# Minibinder changes against a bacterial Nudix hydrolase domain-containing protein

The target is a bacterial Nudix hydrolase domain-containing protein.

Target sequence: MAEQADGRRFGAYGMVLAPEGIVFIEKPGKGRGLEFPGGHGEPEDDSLEECFERELNEETGVHVAPENMRLIDKPRVLPTHTSGIFLAQIARLPKTLKKQNEDEAGRVTEIVHVLTLKKVRSMRSRIFPPHLRYLDMALKMLDLSKFEKN

Starting binder sequence: MSELVEEAEDVFMYFFDSQEDYRRFESFFDGVEMTVDGVERALRRWAREFSRGDPEKRREMEQLIDEFIGQLR

Folding the sequences together gives this model.
Amino acid sequence: MAEQADGRRFGAYGMVLAPEGIVFIEKPGKGRGLEFPGGHGEPEDDSLEECFERELNEETGVHVAPENMRLIDKPRVLPTHTSGIFLAQIARLPKTLKKQNEDEAGRVTEIVHVLTLKKVRSMRSRIFPPHLRYLDMALKMLDLSKFEKN
Amino acid sequence: MSELVEEAEDVFMYFFDSQEDYRRFESFFDGVEMTVDGVERALRRWAREFSRGDPEKRREMEQLIDEFIGQLR
């Protein structure tokens, strides 16, 4: 796990929701299944938001500014570790959306999946369970906002 | 699932490389008393197994357990 200069570690992931669907990452050779984009902090990241912004763009080509992110639940803040999972609703996926990433040897390291809600429901068992829990929480948050419009 | 176990999952999921790792992590809480002490014992047993053969990883995990449990007291 990468550390900040002061020994701290960040972990940031996020659910990107667009009209086209929800963005997931698959890492071939890892048995986690489908997961939210994200990862560990780098020395230049000053916050969870900046960590997620960088990881999301590197993995998918999607850019979301920190002010357009919303924590799904409270972050986990410990003396040497801070982590959180965001919701980012966007108007549309970019034309530059990546399909996959490769390492220097040309091996695929990440595959980008965009799943409609219908597809997500049929594939729940393939989603990394902690991220599936956060997905369900995020959908509940969105339902509550529809309720409040009356 | 206990709120304590869910909080632990949020902290430690970064060590998981597979769904099997997740299931194994969860299995250490089977039959465990849902108190800070019970959760701590389960976490330390899990960390010992998960970091077997890797003293640096063990030290990192035990430090994180100390921090997590310390905030609960």

All structures and binding effects described here are computational predictions, and none comes from laboratory measurement.

## Step 1: E to K at position 9, D to S at position 17

What is modeled here is this pair of changes, and it appears to impair binding severely. In the starting design, binder E9 forms a salt bridge with target R133, and binder D17 with target K30. The variant has no reliable placement, plausibly because it gives up both acids and brings a positive charge toward R133. The starting design remains the current lead.

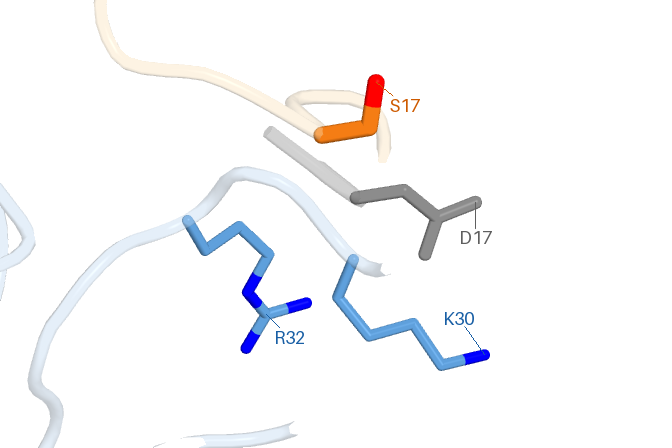
D to S at position 17 beside target K30 and R32, with the old side chain gray, the new one orange and target residues blue. Each close-up shows one of several predicted models, with close polar atoms joined by dashes; the text follows the consensus of the predictions, so the two can differ.

## Step 2: E to D at position 60, L to M at position 64

If these changes go ahead, the current lead is predicted to remain the better binder. In helix 4, the shorter D60 loses the salt bridge to target R9, while M64 keeps target H81 but leaves L78. Binder V11 and Q71 also lose L78, suggesting looser packing against that strand.

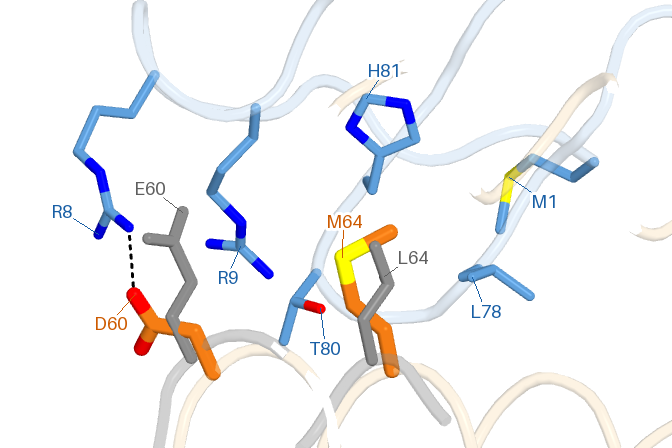
L to M at position 64 and E to D at position 60, near target R9, L78 and H81.

## Step 3: F to D at position 16, E to D at position 60

When these two aspartates are introduced, the predicted complex is far weaker. Binder F16, in a loop, rests against target F128 and makes a backbone hydrogen bond to R32. Trading its ring for a charge while shortening E60 may cost two anchors, though the variant's position is too uncertain to tell.

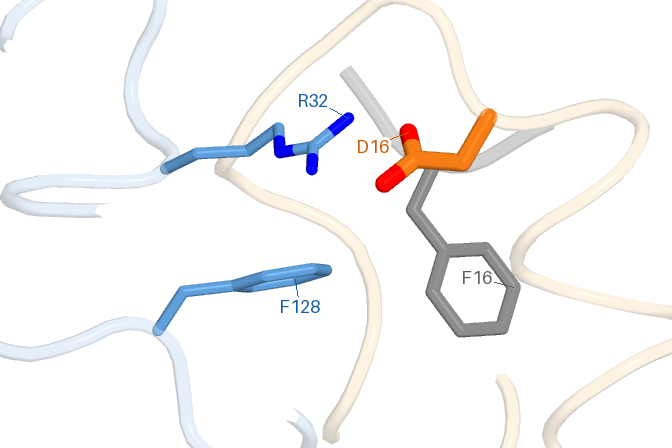
F to D at position 16, overlaid on the earlier pose beside target R32 and F128.

## Step 4: Q to L at position 19

The thing to know about this leucine is that it strengthens the predicted interaction. In helix 2, L19 keeps the backbone hydrogen bond to target G31 and the contacts with R32 and P129, and adds F128. That nonpolar contact seems to outweigh losing a hydrogen bond to the R32 backbone and binder S18's contact with G31. This design becomes the current lead.

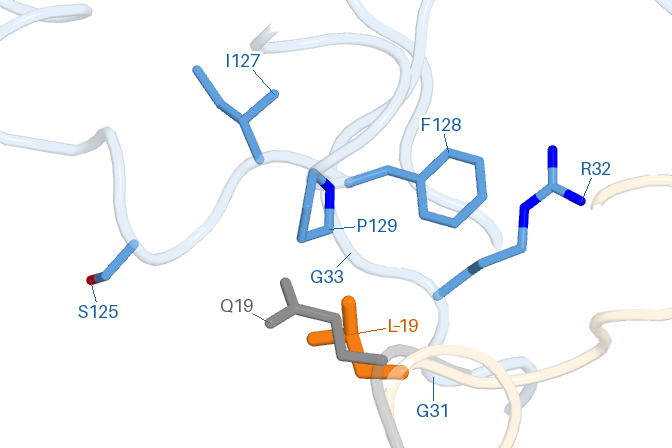
Q to L at position 19 among target G31, R32, F128 and P129.

## Step 5: E to I at position 9, F to M at position 16

Modeled together, these changes appear to impair binding. Binder I9 exchanges the salt bridge with target R133 for contact with P130. Binder M16 holds no steady contact, and M13 leaves target F128 for I85. New hydrogen bonds to target H40 and H81 apparently do not compensate, and the pair is dropped.

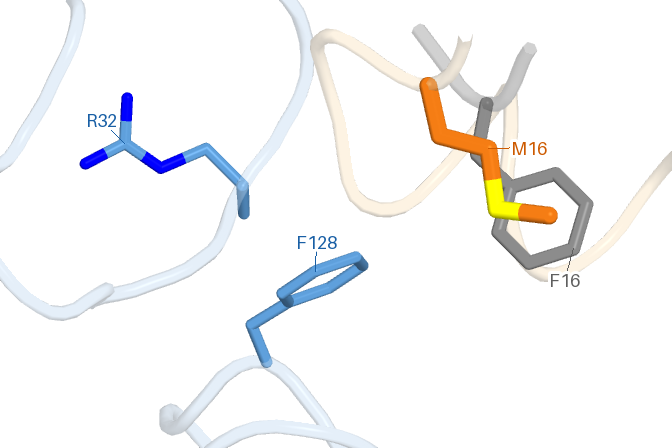
F to M at position 16 beside target R32 and F128.

## Step 6: E to R at position 9, V to M at position 11

With this pair in place, the current lead is expected to be much the better binder. Binder R9 could repel target R133, and M11 may crowd target R76 and L78, where the compact valine sits. No dependable arrangement emerges to separate these explanations.

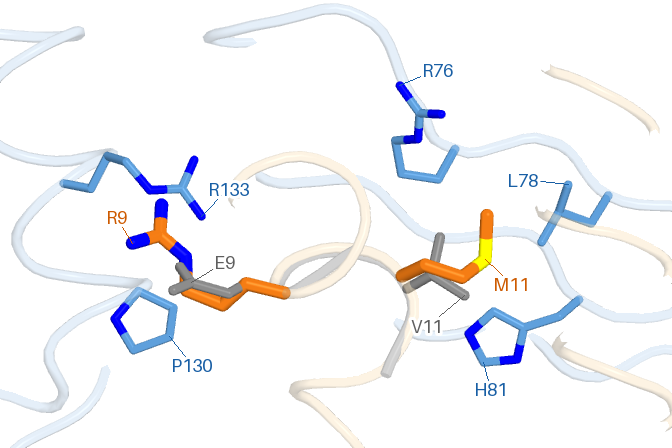
V to M at position 11 and E to R at position 9, overlaid on the earlier pose near target R76, L78 and R133.

## Step 7: M to Q at position 13

When this glutamine is introduced, the modeled complex is much weaker. Binder Q13 keeps target P130, loses F128 and hydrogen-bonds to H131 and Y134. Binder Y14 gains target G11, but L64 loses H81, and binder D10 ends up near the like-charged target D73. The cost may lie in these surrounding shifts, and the change is set aside.

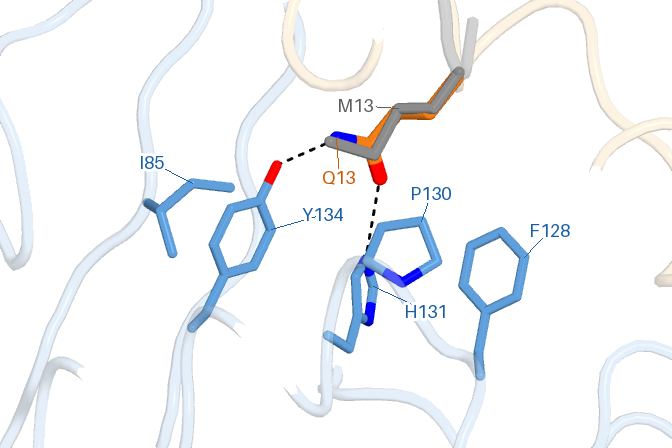
M to Q at position 13 among target F128, P130, H131 and Y134.

## Step 8: E to V at position 7, D to E at position 10

The thing to know about this pair is that it greatly weakens the predicted interaction. Binder E7 lies against target R76, while D10 touches R76, forms a salt bridge with R133 and hydrogen-bonds to Y134. Altering both may disrupt this polar cluster, but the variant cannot be placed with confidence.

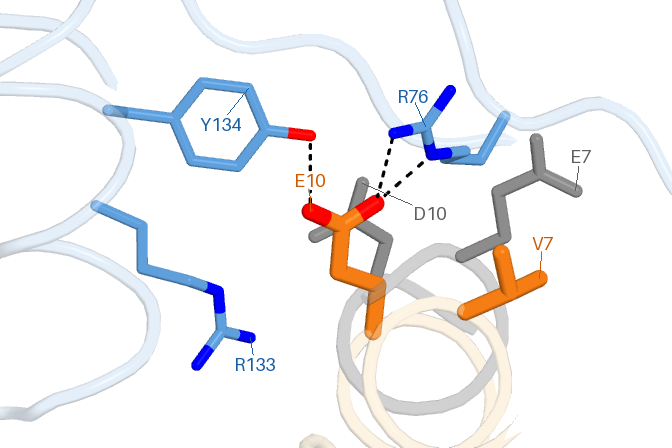
D to E at position 10 and E to V at position 7, near target R76, R133 and Y134.

## Step 9: D to E at position 10

Modeled alone, this change also appears to impair binding severely. Binder E10 keeps its hydrogen bond to target Y134 but loses R76 and the R133 salt bridge. The charge is unchanged, so the extra methylene probably misplaces the carboxylate. D10 stays.

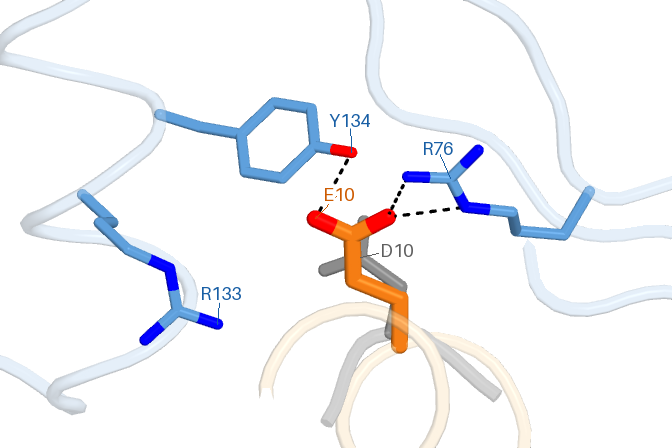
D to E at position 10 beside target R76, R133 and Y134.

## Step 10: E to I at position 60, E to I at position 67

If both isoleucines go in, the current lead is predicted to bind far better than the variant, which finds no trustworthy fit. Binder E60 pairs with target R9, and E67 lies along L78, P79 and T80, hydrogen-bonding to T80's side chain and backbone. Isoleucine's side chain can make none of these polar links.

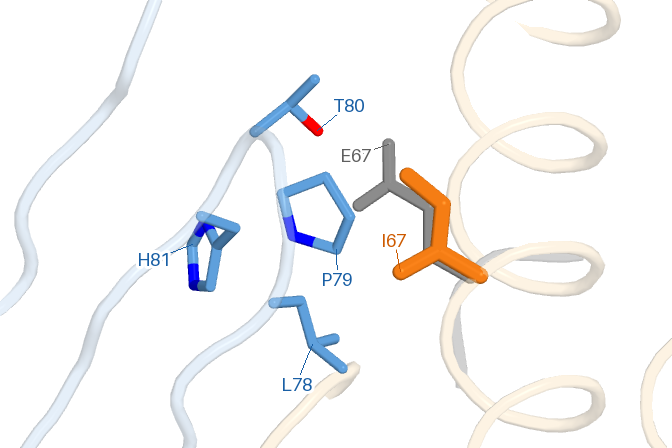
E to I at position 67, overlaid on the earlier pose near target L78, P79 and T80.

## Step 11: F to K at position 16, F to M at position 68

When these changes are introduced, the predicted complex is far weaker and its geometry unresolved. Binder F68 only grazes target L78, so losing the F16 ring beside target F128 is the likelier cause, although neither change is isolated.

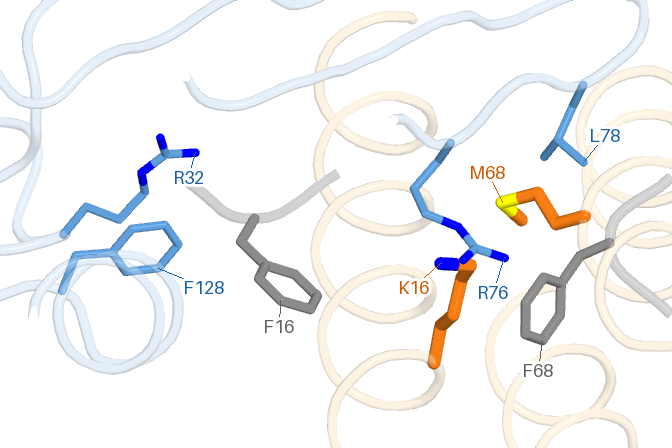
F to K at position 16 and F to M at position 68, overlaid on the earlier pose near target R32, L78 and F128.

## Step 12: E to R at position 7

The thing to know about this arginine is that it weakens the predicted interaction. Binder R7 still lies against target R76, but now two positive charges are close together. Repulsion is the likely cost, and the change is not kept.

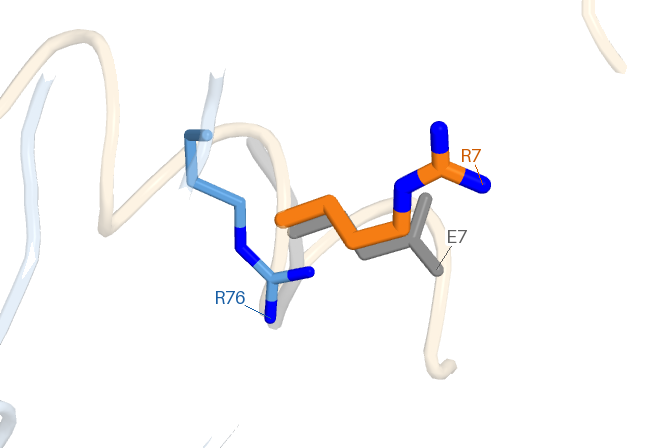
E to R at position 7 beside target R76.

## Step 13: E to Q at position 7, M to Q at position 13

What is modeled here is a pair of glutamines, and it appears to enhance binding. Binder Q7 keeps contact with target R76. Binder Q13 leaves target F128 and P130, touches target Y13, hydrogen-bonds to H131 and Y134, and makes a backbone hydrogen bond to R32. Binder D10 gains a backbone hydrogen bond to target S83, and Y14 exchanges H81 for G11.

Q7 is the only difference from step 7, so it seems to let Q13 settle favorably, though its own contact does not show how. Both changes enter the current lead.

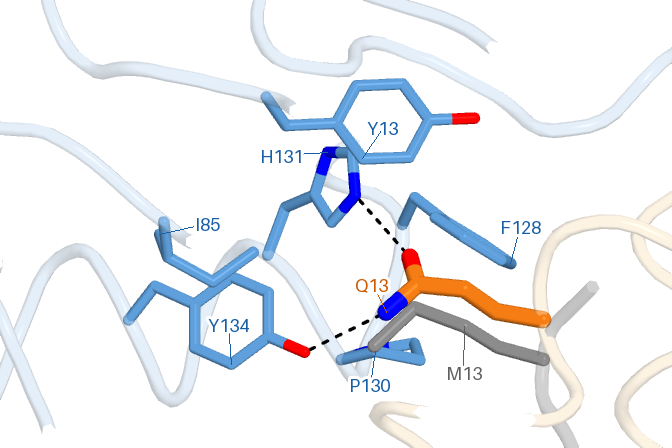
M to Q at position 13 near target Y13, H131 and Y134.

## Step 14: Y to R at position 22, Q to R at position 71

If these arginines go ahead, the current lead is expected to be by far the better binder. Binder Y22 covers target F128, P129 and P130, while Q71 touches L78 and hydrogen-bonds to the V77 backbone. The variant's placement is unreliable, but added positive charge probably suits neither nonpolar surface.

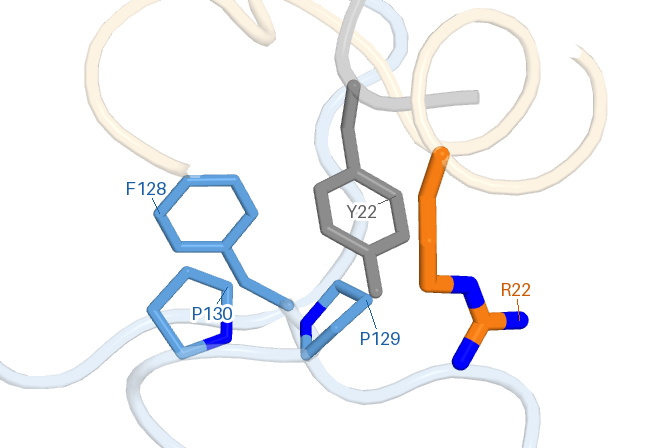
Y to R at position 22 beside target F128, P129 and P130.

## Step 15: E to I at position 9, F to L at position 68

When this pair is introduced, the predicted complex is tighter. Binder I9 meets target P130, and binder E6 takes over the salt bridge to R133. Binder Q7 gains a hydrogen bond to target R76 and Y14 regains H81, while L64 loses L78. Binder L68, like F68, only brushes target L78.

I9 also appears in step 5, with a different partner and background, so neither change earns sole credit. Both carry forward into the current lead.

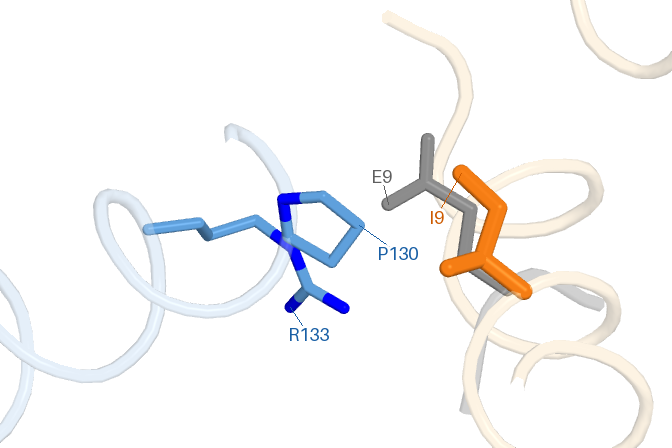
E to I at position 9 beside target P130 and R133.

## Step 16: Y to H at position 14

The thing to know about this histidine is that it weakens the predicted interaction. Binder Y14 nestles among target G11, Y13, G39, H40, H81 and S83, hydrogen-bonding to the backbones of G11 and A12. Binder H14 retains only H40 and is probably too short to fill the pocket. Y14 stays.

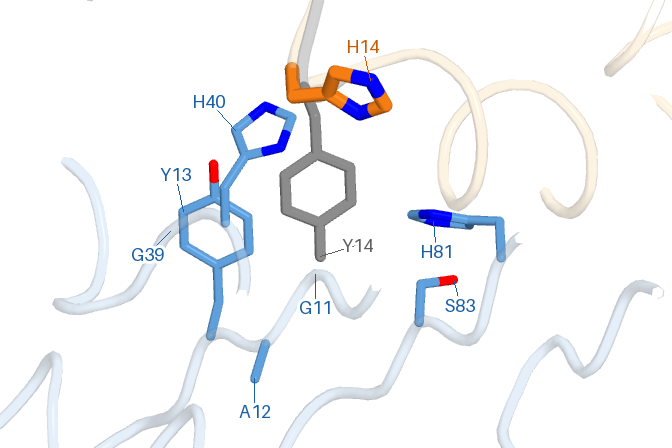
Y to H at position 14 among target G11, A12, Y13, H40 and H81.

## Step 17: D to Y at position 10, D to G at position 17

Modeled together, these changes appear to impair binding. Binder Y10 adds contacts with target G84 and I85 but loses the salt bridges to R76 and R133 and the hydrogen bond to Y134. Binder G17 cannot pair with target K30. New contacts from binder L68 and Q71 seem not to repay these losses, and the current lead stands.

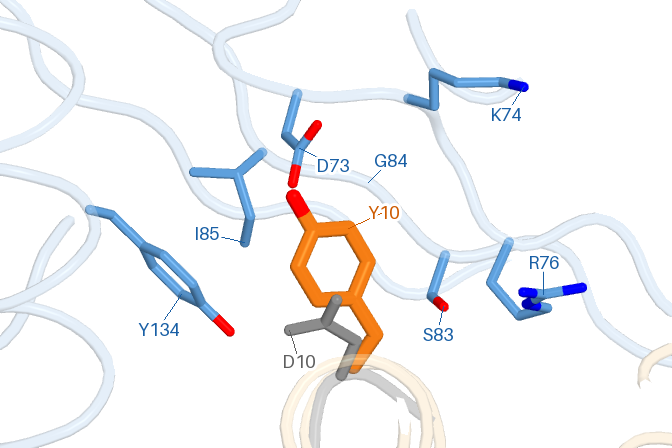
D to Y at position 10 near target R76, G84, I85 and Y134.

## Step 18: Y to R at position 14

If this arginine goes in, the current lead is predicted to remain much the better binder. Binder R14 abandons the pocket and only skims target R32. The whole binder shifts, with Q7 losing target R76 and E6 losing contact with R133. This suggests that the tyrosine holds helix 1 in register.

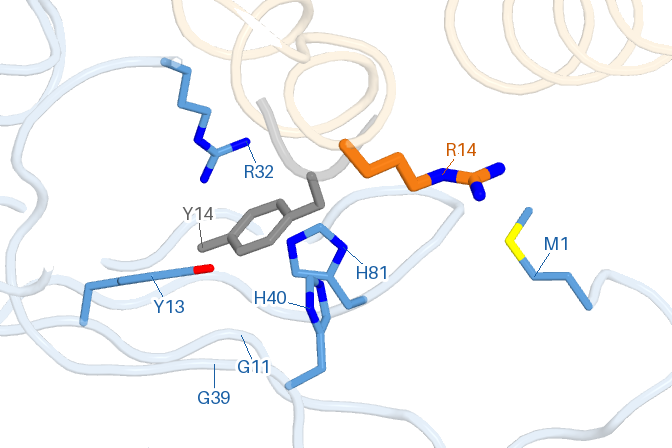
Y to R at position 14 near target G11, Y13, R32 and H40.

## The final design

The best design comes from step 15 and has a confidently modeled interface, with far better predicted binding than the start. It carries E to Q at position 7, E to I at position 9, M to Q at position 13, Q to L at position 19 and F to L at position 68.

Final binder sequence: MSELVEQAIDVFQYFFDSLEDYRRFESFFDGVEMTVDGVERALRRWAREFSRGDPEKRREMEQLIDELIGQLR

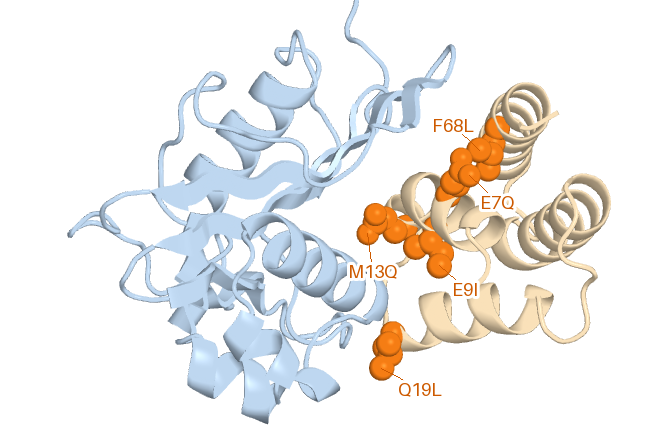
The final complex, with the target pale blue, the binder pale orange and side chains that differ from the start as orange spheres.

## What this target wants

The predictions favor a binder anchored through helix 1. Position 14 wants tyrosine, reaching the backbone of target G11 and A12, and position 10 wants a short acid among target R76, R133 and Y134. Single changes support both choices. Glutamine at position 13 is favored when accompanied by glutamine at position 7.

Around target F128, P129 and P130, the models favor nonpolar or aromatic side chains: L19 on direct evidence, and I9, F16 and Y22 on evidence from paired changes. Binder V11, L64 and Q71 sit along target R76 to H81. The acids at binder positions 6, 17, 60 and 67 look worth keeping for target R133, K30, R8 and T80 respectively, though none is tested alone.

The predictions argue against lengthening D10, replacing Y14 with histidine or arginine, and adding positive charge, since every variant with a new lysine or arginine fares worse.